# Side-chain swaps in a minibinder for a DNA-binding domain protein

The target is a methylated-DNA-[protein]-cysteine S-methyltransferase DNA binding domain-containing protein from Bacteria candidate phyla.

Target sequence: MPVDSFSERVIRVIGKIPKGKAATYGQIAAMVYSPRAARMVGQVLRHLPRRMTAPWHRVINSKGMISIENLNVPKPEQARRLQEEGIAVSFRDGNYWVDLKKYLWNPK

Starting binder sequence: SDSEEIDKFLKLARENAKYGKLIDVAIVLDGLIKDLLKEMSKKQRKEVREIAEKYKDKSPKLKALLKDFEKAEKEDNQ

Here is the predicted structure of the unmutated complex.
């Protein structure tokens, strides 16, 4: 009996993001089923337990911005966790940004 | 194509429902309704409705989603 629900697949893929790298919602969606599922990925992360061990903080939007609506977590907390892993995070125009050209996860 | 992708999501929803993962079903169906309503054929919309109807008594989210879907479908036809 396969136990791979959409949520379980998302969690498993997110768990593969290396320390010091970031992934986009669309990237995770494409690895699970389809890039069309990016909203669905965000909803999975919104429903995760607060004490989730998967590295949810490594998931950001396609502009390289931290999106509070999708993780239901304060933006400064996600930024701090990324910085602790050596990811440079800049703050401008009220939002936190990561240079995807430098930090985007490129799985093999 | 959009139609092939929508069928892929419908298959996922049916599989998740078969194993009782109704929160996941609601997430997938909501995504279809919110983002792909106009791209769904009448047959695909019927499948969304059938899945939600079948499990609505076990999932408040699916019951609410069915109501929202019927409203959105009526507005799309006008």
């Amino acid at each position: 009996m396969p136990v791979d629900s959409f949520s379980e697949r998302v969690i498993r893929v997110i768990g593969k993001i290396p320390k010091g790298k970031a992934a986009t919602y669309g990237q995770i969606a494409a690895m699970v089923y389809s890039p069309r599922a990016a909203r669905m990925v965000g909803q999975v992360l919104r429903h995760l337990p607060r004490r989730m061990t998967a590295p949810w903080h490594r998931v950001i939007n396609s502009k390289g911005m931290i999106s509070i609506e999708n993780l239901n977590v304060p933006k400064p907390e996600q930024a701090r966790r990324l910085q602790e892993e050596g990811i440079a995070v800049s703050f401008r125009d009220g939002n936190y940004w990561v240079d995807l050209k430098k930090y985007l996860w490129n799985p093999k | 194509s959009d139609s092939e992708e929508i069928d892929k999501f419908l298959k996922l929803a049916r599989e998740n429902a078969k194993y009782g993962k109704l929160i996941d079903v609601a997430i997938v169906l909501d995504g279809l309704i919110k983002d792909l309503l106009k791209e769904m054929s009448k047959k695909q919309r019927k499948e969304v409705r059938e899945i939600a109807e079948k499990y609505k008594d076990k999932s408040p989210k699916l019951k609410a989603l069915l109501k929202d879907f019927e409203k959105a479908e009526k507005e799309d036809n006008q």

All structures and effects described here are computed predictions, plausible but not verified by measurement.

## Round 1: F9L and Y19N

What do F9L and Y19N, both in the binder's first helix, do to the starting design?

Prediction: The pair is expected to reduce affinity, so the starting design remains the reference, the best design so far. Binder F9 lies against target R36, A37 and M40, while Y19 only grazes target M1 and P2. The variant cannot be placed reliably, so its contacts are unknown. Leucine may be too small to replace the F9 ring.

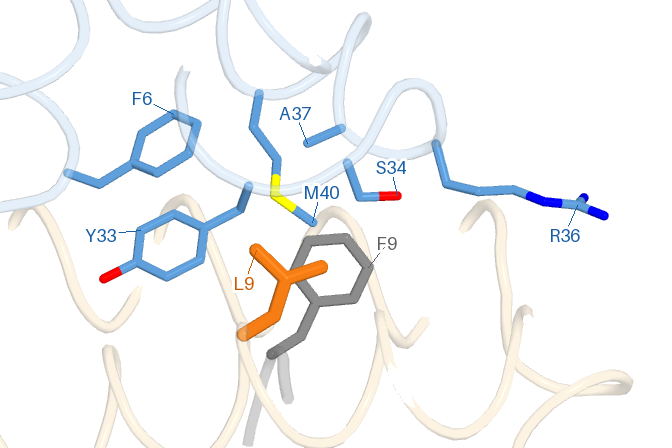
F9L near target R36, A37 and M40, with the old side chain in gray, the new one in orange and target residues in blue. Throughout, dashed lines are the polar contacts of just the one model drawn; only those that persist from model to model count as bonds in the text.

## Round 2: K21Y and K34F

What if two binder lysines turn aromatic, through K21Y in a loop and K34F in helix 2?

Prediction: These swaps are expected to enhance affinity greatly, and both enter the new reference. Y21 keeps the lysine's hydrogen bond to the target V3 backbone and its contact with S5, trading a salt bridge to E8 for contact with D4. F34 rests against target R39, which K34 hardly reached. Binder D30 replaces D35 as that arginine's salt-bridge partner, and binder D24 and I27 gain contact with target F6. Broad rings, and one less positive charge beside R39, may explain the gain, though neither swap is tested alone.

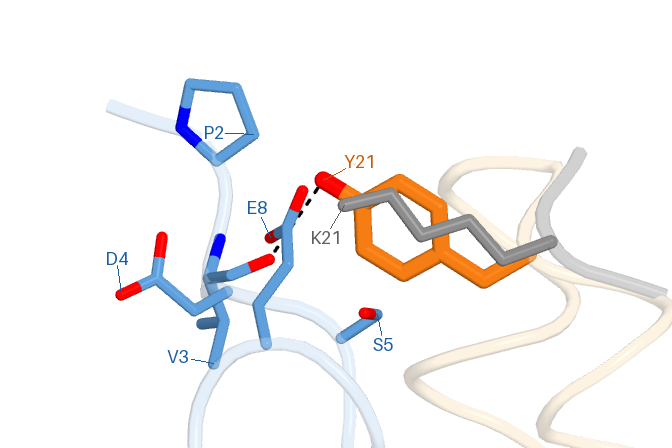
K21Y beside target V3, D4, S5 and E8.

## Round 3: F9L and L12M

How does the reference respond to F9L and L12M in helix 1?

Prediction: Affinity is expected to fall. L9 still meets target Y33 and M40 but loses R36 and A37, suggesting that leucine covers too little of this patch. M12 touches target F6 and Y33 just as leucine does, although binder K8 loses a backbone hydrogen bond with Y33.

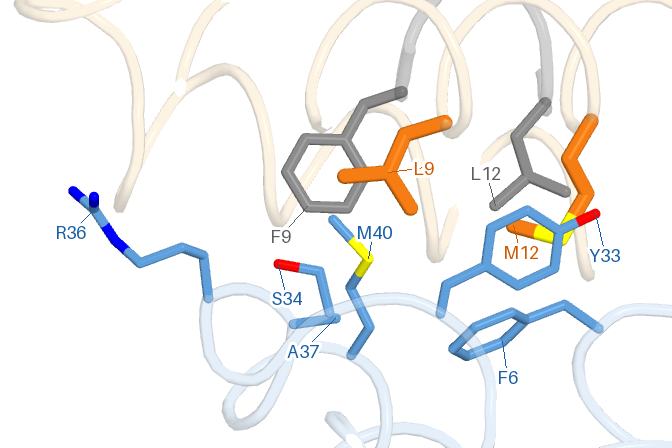
F9L and L12M among target F6, Y33, R36, A37 and M40.

## Round 4: E5D and D24T

What follows from E5D in helix 1 together with D24T in helix 2?

Prediction: A large reduction in affinity is expected, with no dependable binding pose. In the reference, binder E5 hydrogen-bonds to target S34 and leans on R36. Binder D24 accepts hydrogen bonds from the target's F6 and S7 backbone and the S7 side chain. Aspartate at 5 has less reach, and threonine at 24 lacks a carboxylate, so either could be responsible.

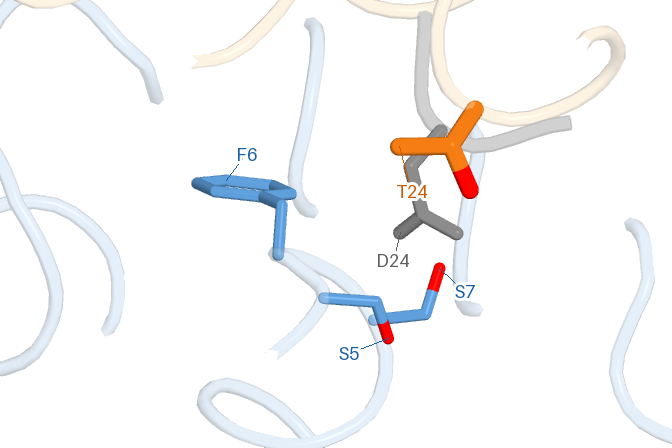
D24T beside target S5, F6 and S7.

## Round 5: D2Q and D24S

What happens when D2Q and D24S neutralize two binder aspartates?

Prediction: This pair is expected to reduce affinity sharply, and the pose is again uncertain. Glutamine cannot reproduce the salt bridge from binder D2 to target R36. Serine's single hydroxyl probably cannot replace the D24 carboxylate, which suits the exposed backbone NH groups at the start of a target helix.

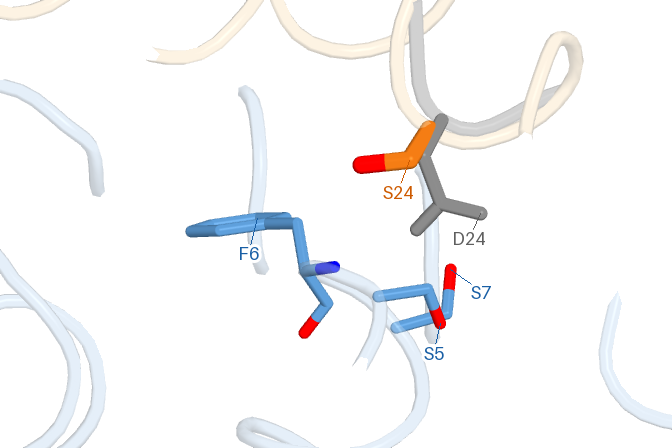
D24S near target S5, F6 and S7, with the variant laid onto the earlier design's pose.

## Round 6: Y21L and F34S

How does the binder fare with Y21L in the loop and F34S in helix 2?

Prediction: The expected result is reduced affinity. L21 touches only target S5, losing D4 and the hydrogen bond to the V3 backbone. S34 stays against target R39 and adds a hydrogen bond to it, but binder N16, D24 and I27 each lose a contact with target F6. That loosening around F6 may matter more than the new bond.

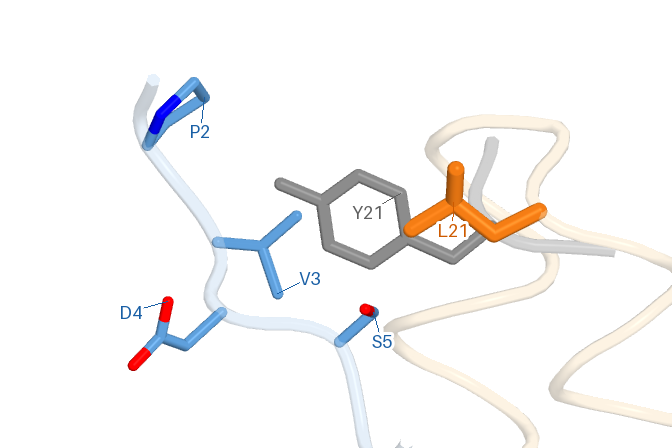
Y21L beside target V3, D4 and S5.

## Round 7: L12M and N16Y

What is the effect of L12M and N16Y, a turn apart on helix 1?

Prediction: Together they are expected to lower affinity. Y16 keeps the asparagine's hydrogen bond to the target F6 backbone and also lies against S5 and F6. M12, however, holds only target Y33 and lets go of F6, and binder K8 loses its backbone hydrogen bond with Y33. The larger ring may disturb its neighbours' fit.

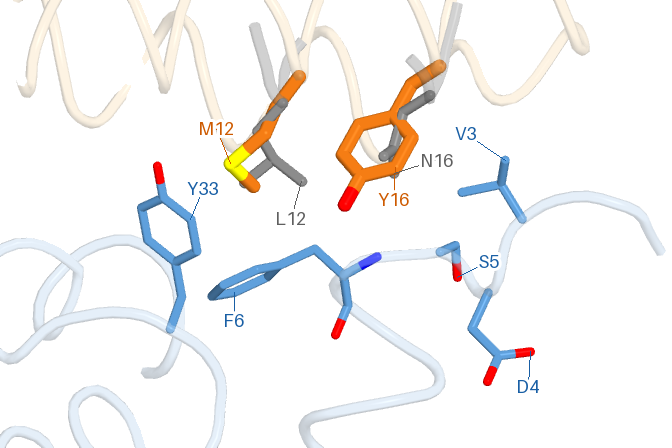
N16Y and L12M near target S5, F6 and Y33.

## Round 8: E5R and L12F

How do E5R and L12F in helix 1 compare with the reference?

Prediction: Affinity is expected to drop steeply. Binder R5 still touches target S34 but loses the hydrogen bond, and its positive charge probably sits poorly near target R36. F12 keeps target F6 and Y33 and also reaches R9, yet binder D24 loses its bond to the F6 backbone, possibly a sign of crowding.

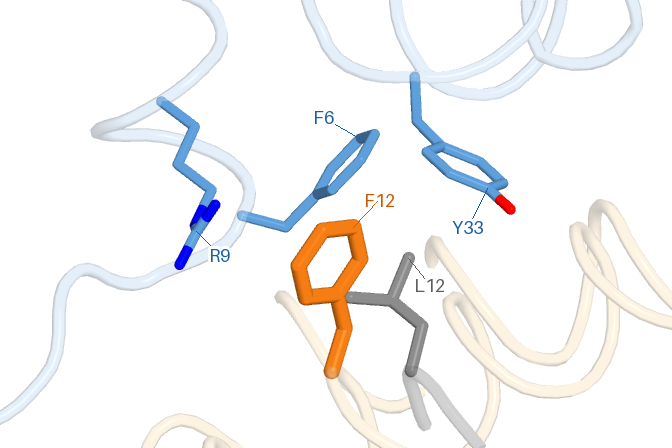
L12F among target F6, R9 and Y33.

## Round 9: L12P and Y21Q

What comes of combining L12P in helix 1 with Y21Q in the loop?

Prediction: The combination is expected to reduce affinity substantially. Binder P12 leaves target F6 and only brushes Y33, and proline also tends to distort helices. Binder Q21 scarcely meets target S5 and no longer hydrogen-bonds to V3. Losing contact at both sites probably outweighs a new salt bridge from binder E39 to target R36.

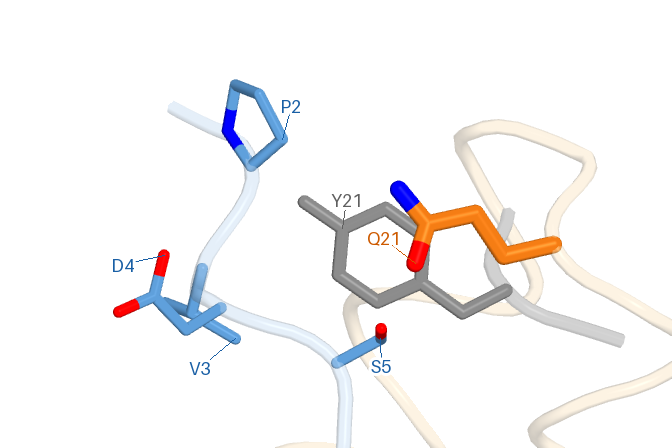
Y21Q near target V3, D4 and S5.

## Round 10: D24N and V28I

What do the conservative helix 2 swaps D24N and V28I bring?

Prediction: Much lower affinity is expected, and no trustworthy pose emerges. Isoleucine adds a carbon where binder V28 meets target M40. Asparagine keeps the shape of D24 but loses its charge and one accepting oxygen. Threonine, serine and asparagine at 24 all accompany an uncertain pose, which suggests that the carboxylate matters, although each comes with a second swap.

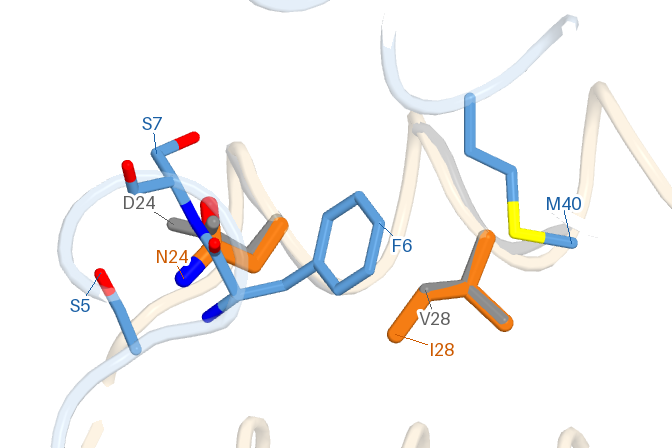
D24N and V28I near target S5, F6, S7 and M40, with the variant laid onto the earlier design's pose.

## Round 11: F9L and G31Y

What if F9L removes a ring from helix 1 while G31Y adds one to helix 2?

Prediction: This exchange is expected to reduce affinity greatly. Binder G31 has almost no target contact, whereas Y31 covers target R36, A37 and M40 and hydrogen-bonds to the R36 backbone. L9 retains only target Y33, binder K8 loses Y33, and binder E5 shifts from S34 toward Y33 and R36. Filling the patch from helix 2 appears to unsettle helix 1.

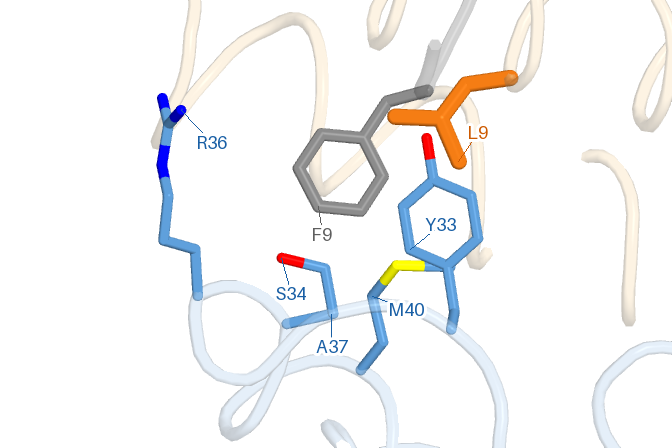
F9L near target Y33, R36, A37 and M40.

## Round 12: K8R and A26Y

How does the reference take K8R in helix 1 and A26Y in helix 2?

Prediction: These swaps are expected to enhance affinity, and both are carried into the new reference. Binder R8 keeps the lysine's contact and backbone hydrogen bond with target Y33. Y26 just skims target Q43 and H47, where alanine has no steady contact. Binder D30 gains a hydrogen bond to Q43 and binder K61 settles against H47, while binder D35 leaves target R39. The swapped residues' own contacts explain little, so the benefit may be indirect.

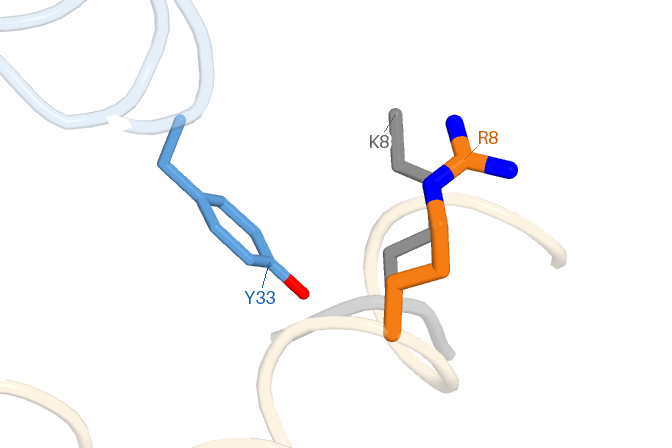
K8R beside target Y33.

## Round 13: Y19K and Y21R

What happens when Y19K and Y21R make the end of helix 1 and the adjoining loop more positive?

Prediction: Affinity is expected to decline. Binder K19 barely reaches target V3, against which Y19 rests. R21 keeps the hydrogen bond to the V3 backbone and gains a salt bridge to target E8, but no longer nestles against V3. That valine may prefer nonpolar neighbours to flexible charged chains.

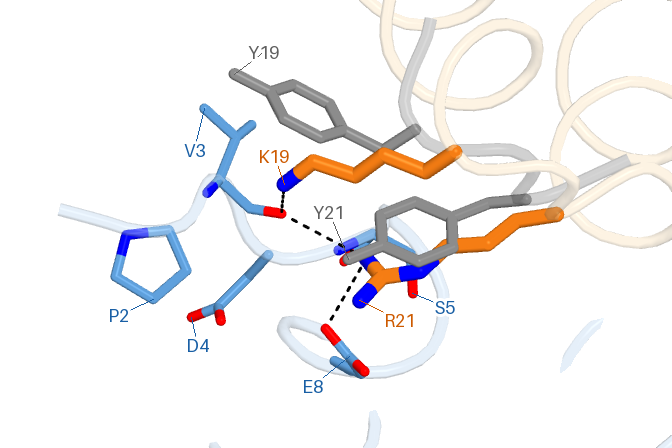
Y21R and Y19K near target V3, S5 and E8.

## Round 14: F9L and Y19N

What do F9L and Y19N do in the current reference?

Prediction: Here they are expected to reduce affinity severely. Binder L9 retains target Y33 and M40 but gives up R36 and A37, N19 makes only slight contact with target V3, and binder N16 loses its bond to the target F6 backbone. Both smaller side chains probably leave too much surface uncovered.

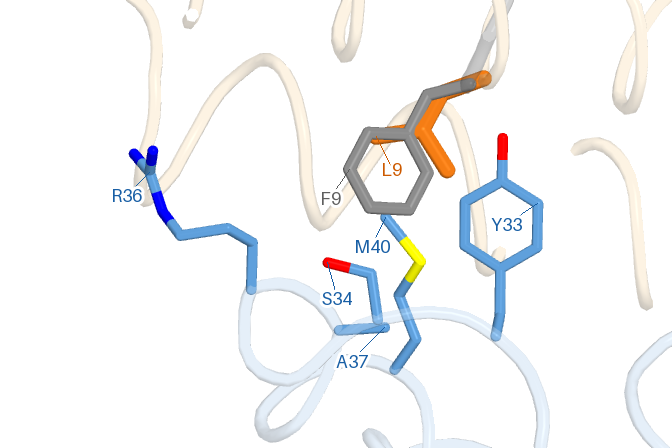
F9L among target Y33, R36, A37 and M40.

## Round 15: E5D and L12K

What is the outcome of E5D with L12K in helix 1?

Prediction: A large loss of affinity is expected. The shorter binder D5 hardly reaches target S34 or R36. K12 abandons target F6 and Y33 and brings its positive charge close to target R9, a likely repulsion. Binder N16 and Y21 also lose their hydrogen bonds to the target backbone.

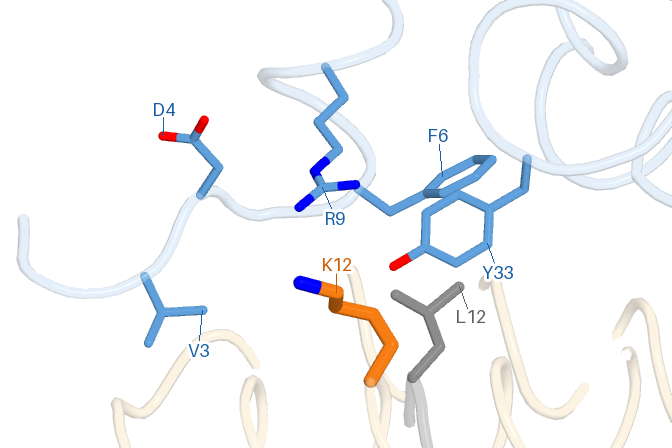
L12K near target F6, R9 and Y33.

## Round 16: E5K and L12Y

How does helix 1 respond to E5K and L12Y?

Prediction: The two are expected to reduce affinity markedly. Binder K5 touches target S34 without a hydrogen bond and, like arginine earlier, puts a positive charge near target R36. Y12 spreads across target D4, S5, R9 and Y33 but loses F6, while binder R8 and N16 each lose a hydrogen bond. Tyrosine may be too bulky for the leucine's niche.

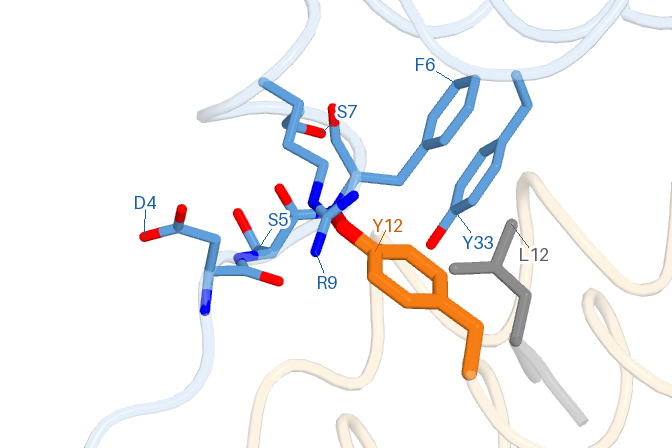
L12Y among target D4, S5, F6, R9 and Y33.

## Round 17: E5Y and Y21L

What results from E5Y in helix 1 and Y21L in the loop?

Prediction: Affinity is expected to stay about the same, and the reference is unchanged. Binder Y5 trades the hydrogen bond to target S34 for broad contact with Y33, S34 and R36. L21 keeps touching target V3 but loses that hydrogen bond and S5. Binder F9 moves from target R36 and A37 toward F6, and binder N16 gains contacts with target D4 and S5. Gains and losses may cancel.

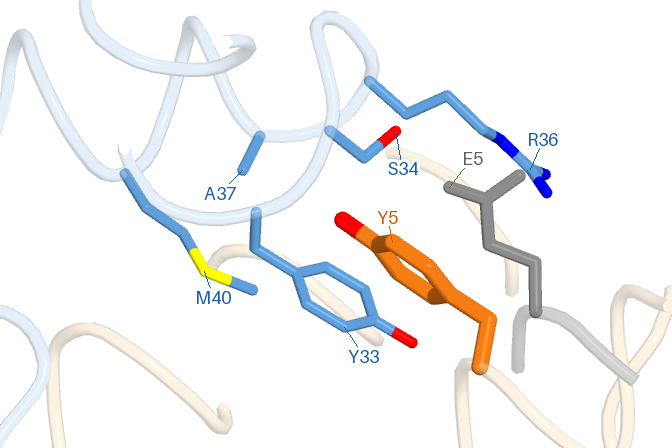
E5Y beside target Y33, S34 and R36.

## The resulting design

The best design is the round 12 reference, carrying K8R, K21Y, A26Y and K34F. Its interface is modelled with confidence, and its predicted affinity is far higher than the starting design's.

Final binder sequence: SDSEEIDRFLKLARENAKYGYLIDVYIVLDGLIFDLLKEMSKKQRKEVREIAEKYKDKSPKLKALLKDFEKAEKEDNQ

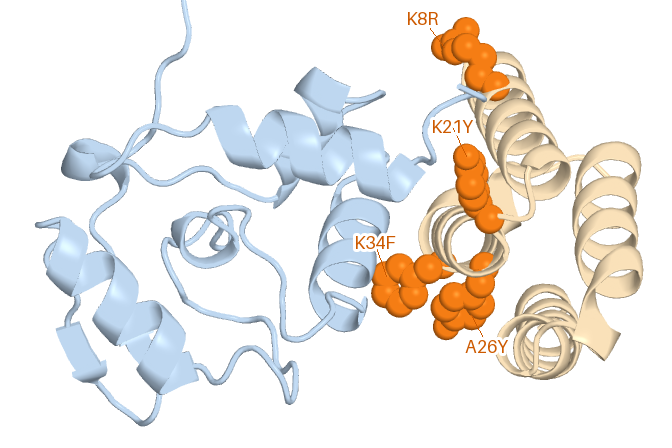
The final complex, with the target in pale blue, the binder in pale orange and side chains that differ from the start as orange spheres.

## What this target wants from a binder

Every swap comes in a pair, so preferences at single positions are inferences. The predictions favor a nonpolar centre, with binder F9, L12, I27 and V28 covering target F6, Y33, A37, M40 and V44. Position 9 seems to need a full aromatic ring, and position 12 a leucine. Beside this centre, they favor aspartate at binder 24 to accept hydrogen bonds around target S7, and asparagine at 16 for the target F6 backbone.

At the edges, the predictions favor binder Y19 and Y21 against target V3, acidic D2 and E5 near target R36, and D30 and F34 at target R39. Binder R8 and Y26 are favored as a pair. Positions 5 and 21 allow some latitude, since tyrosine and leucine there are tolerated together.

The predictions argue against neutralizing binder D24, shrinking F9 or E5, and putting proline or a ring at position 12. They also disfavor positive charges at 5 and 12, near target R36 and R9. Extra contacts alone do not ensure higher predicted affinity, as a larger side chain often coincides with lost hydrogen bonds nearby.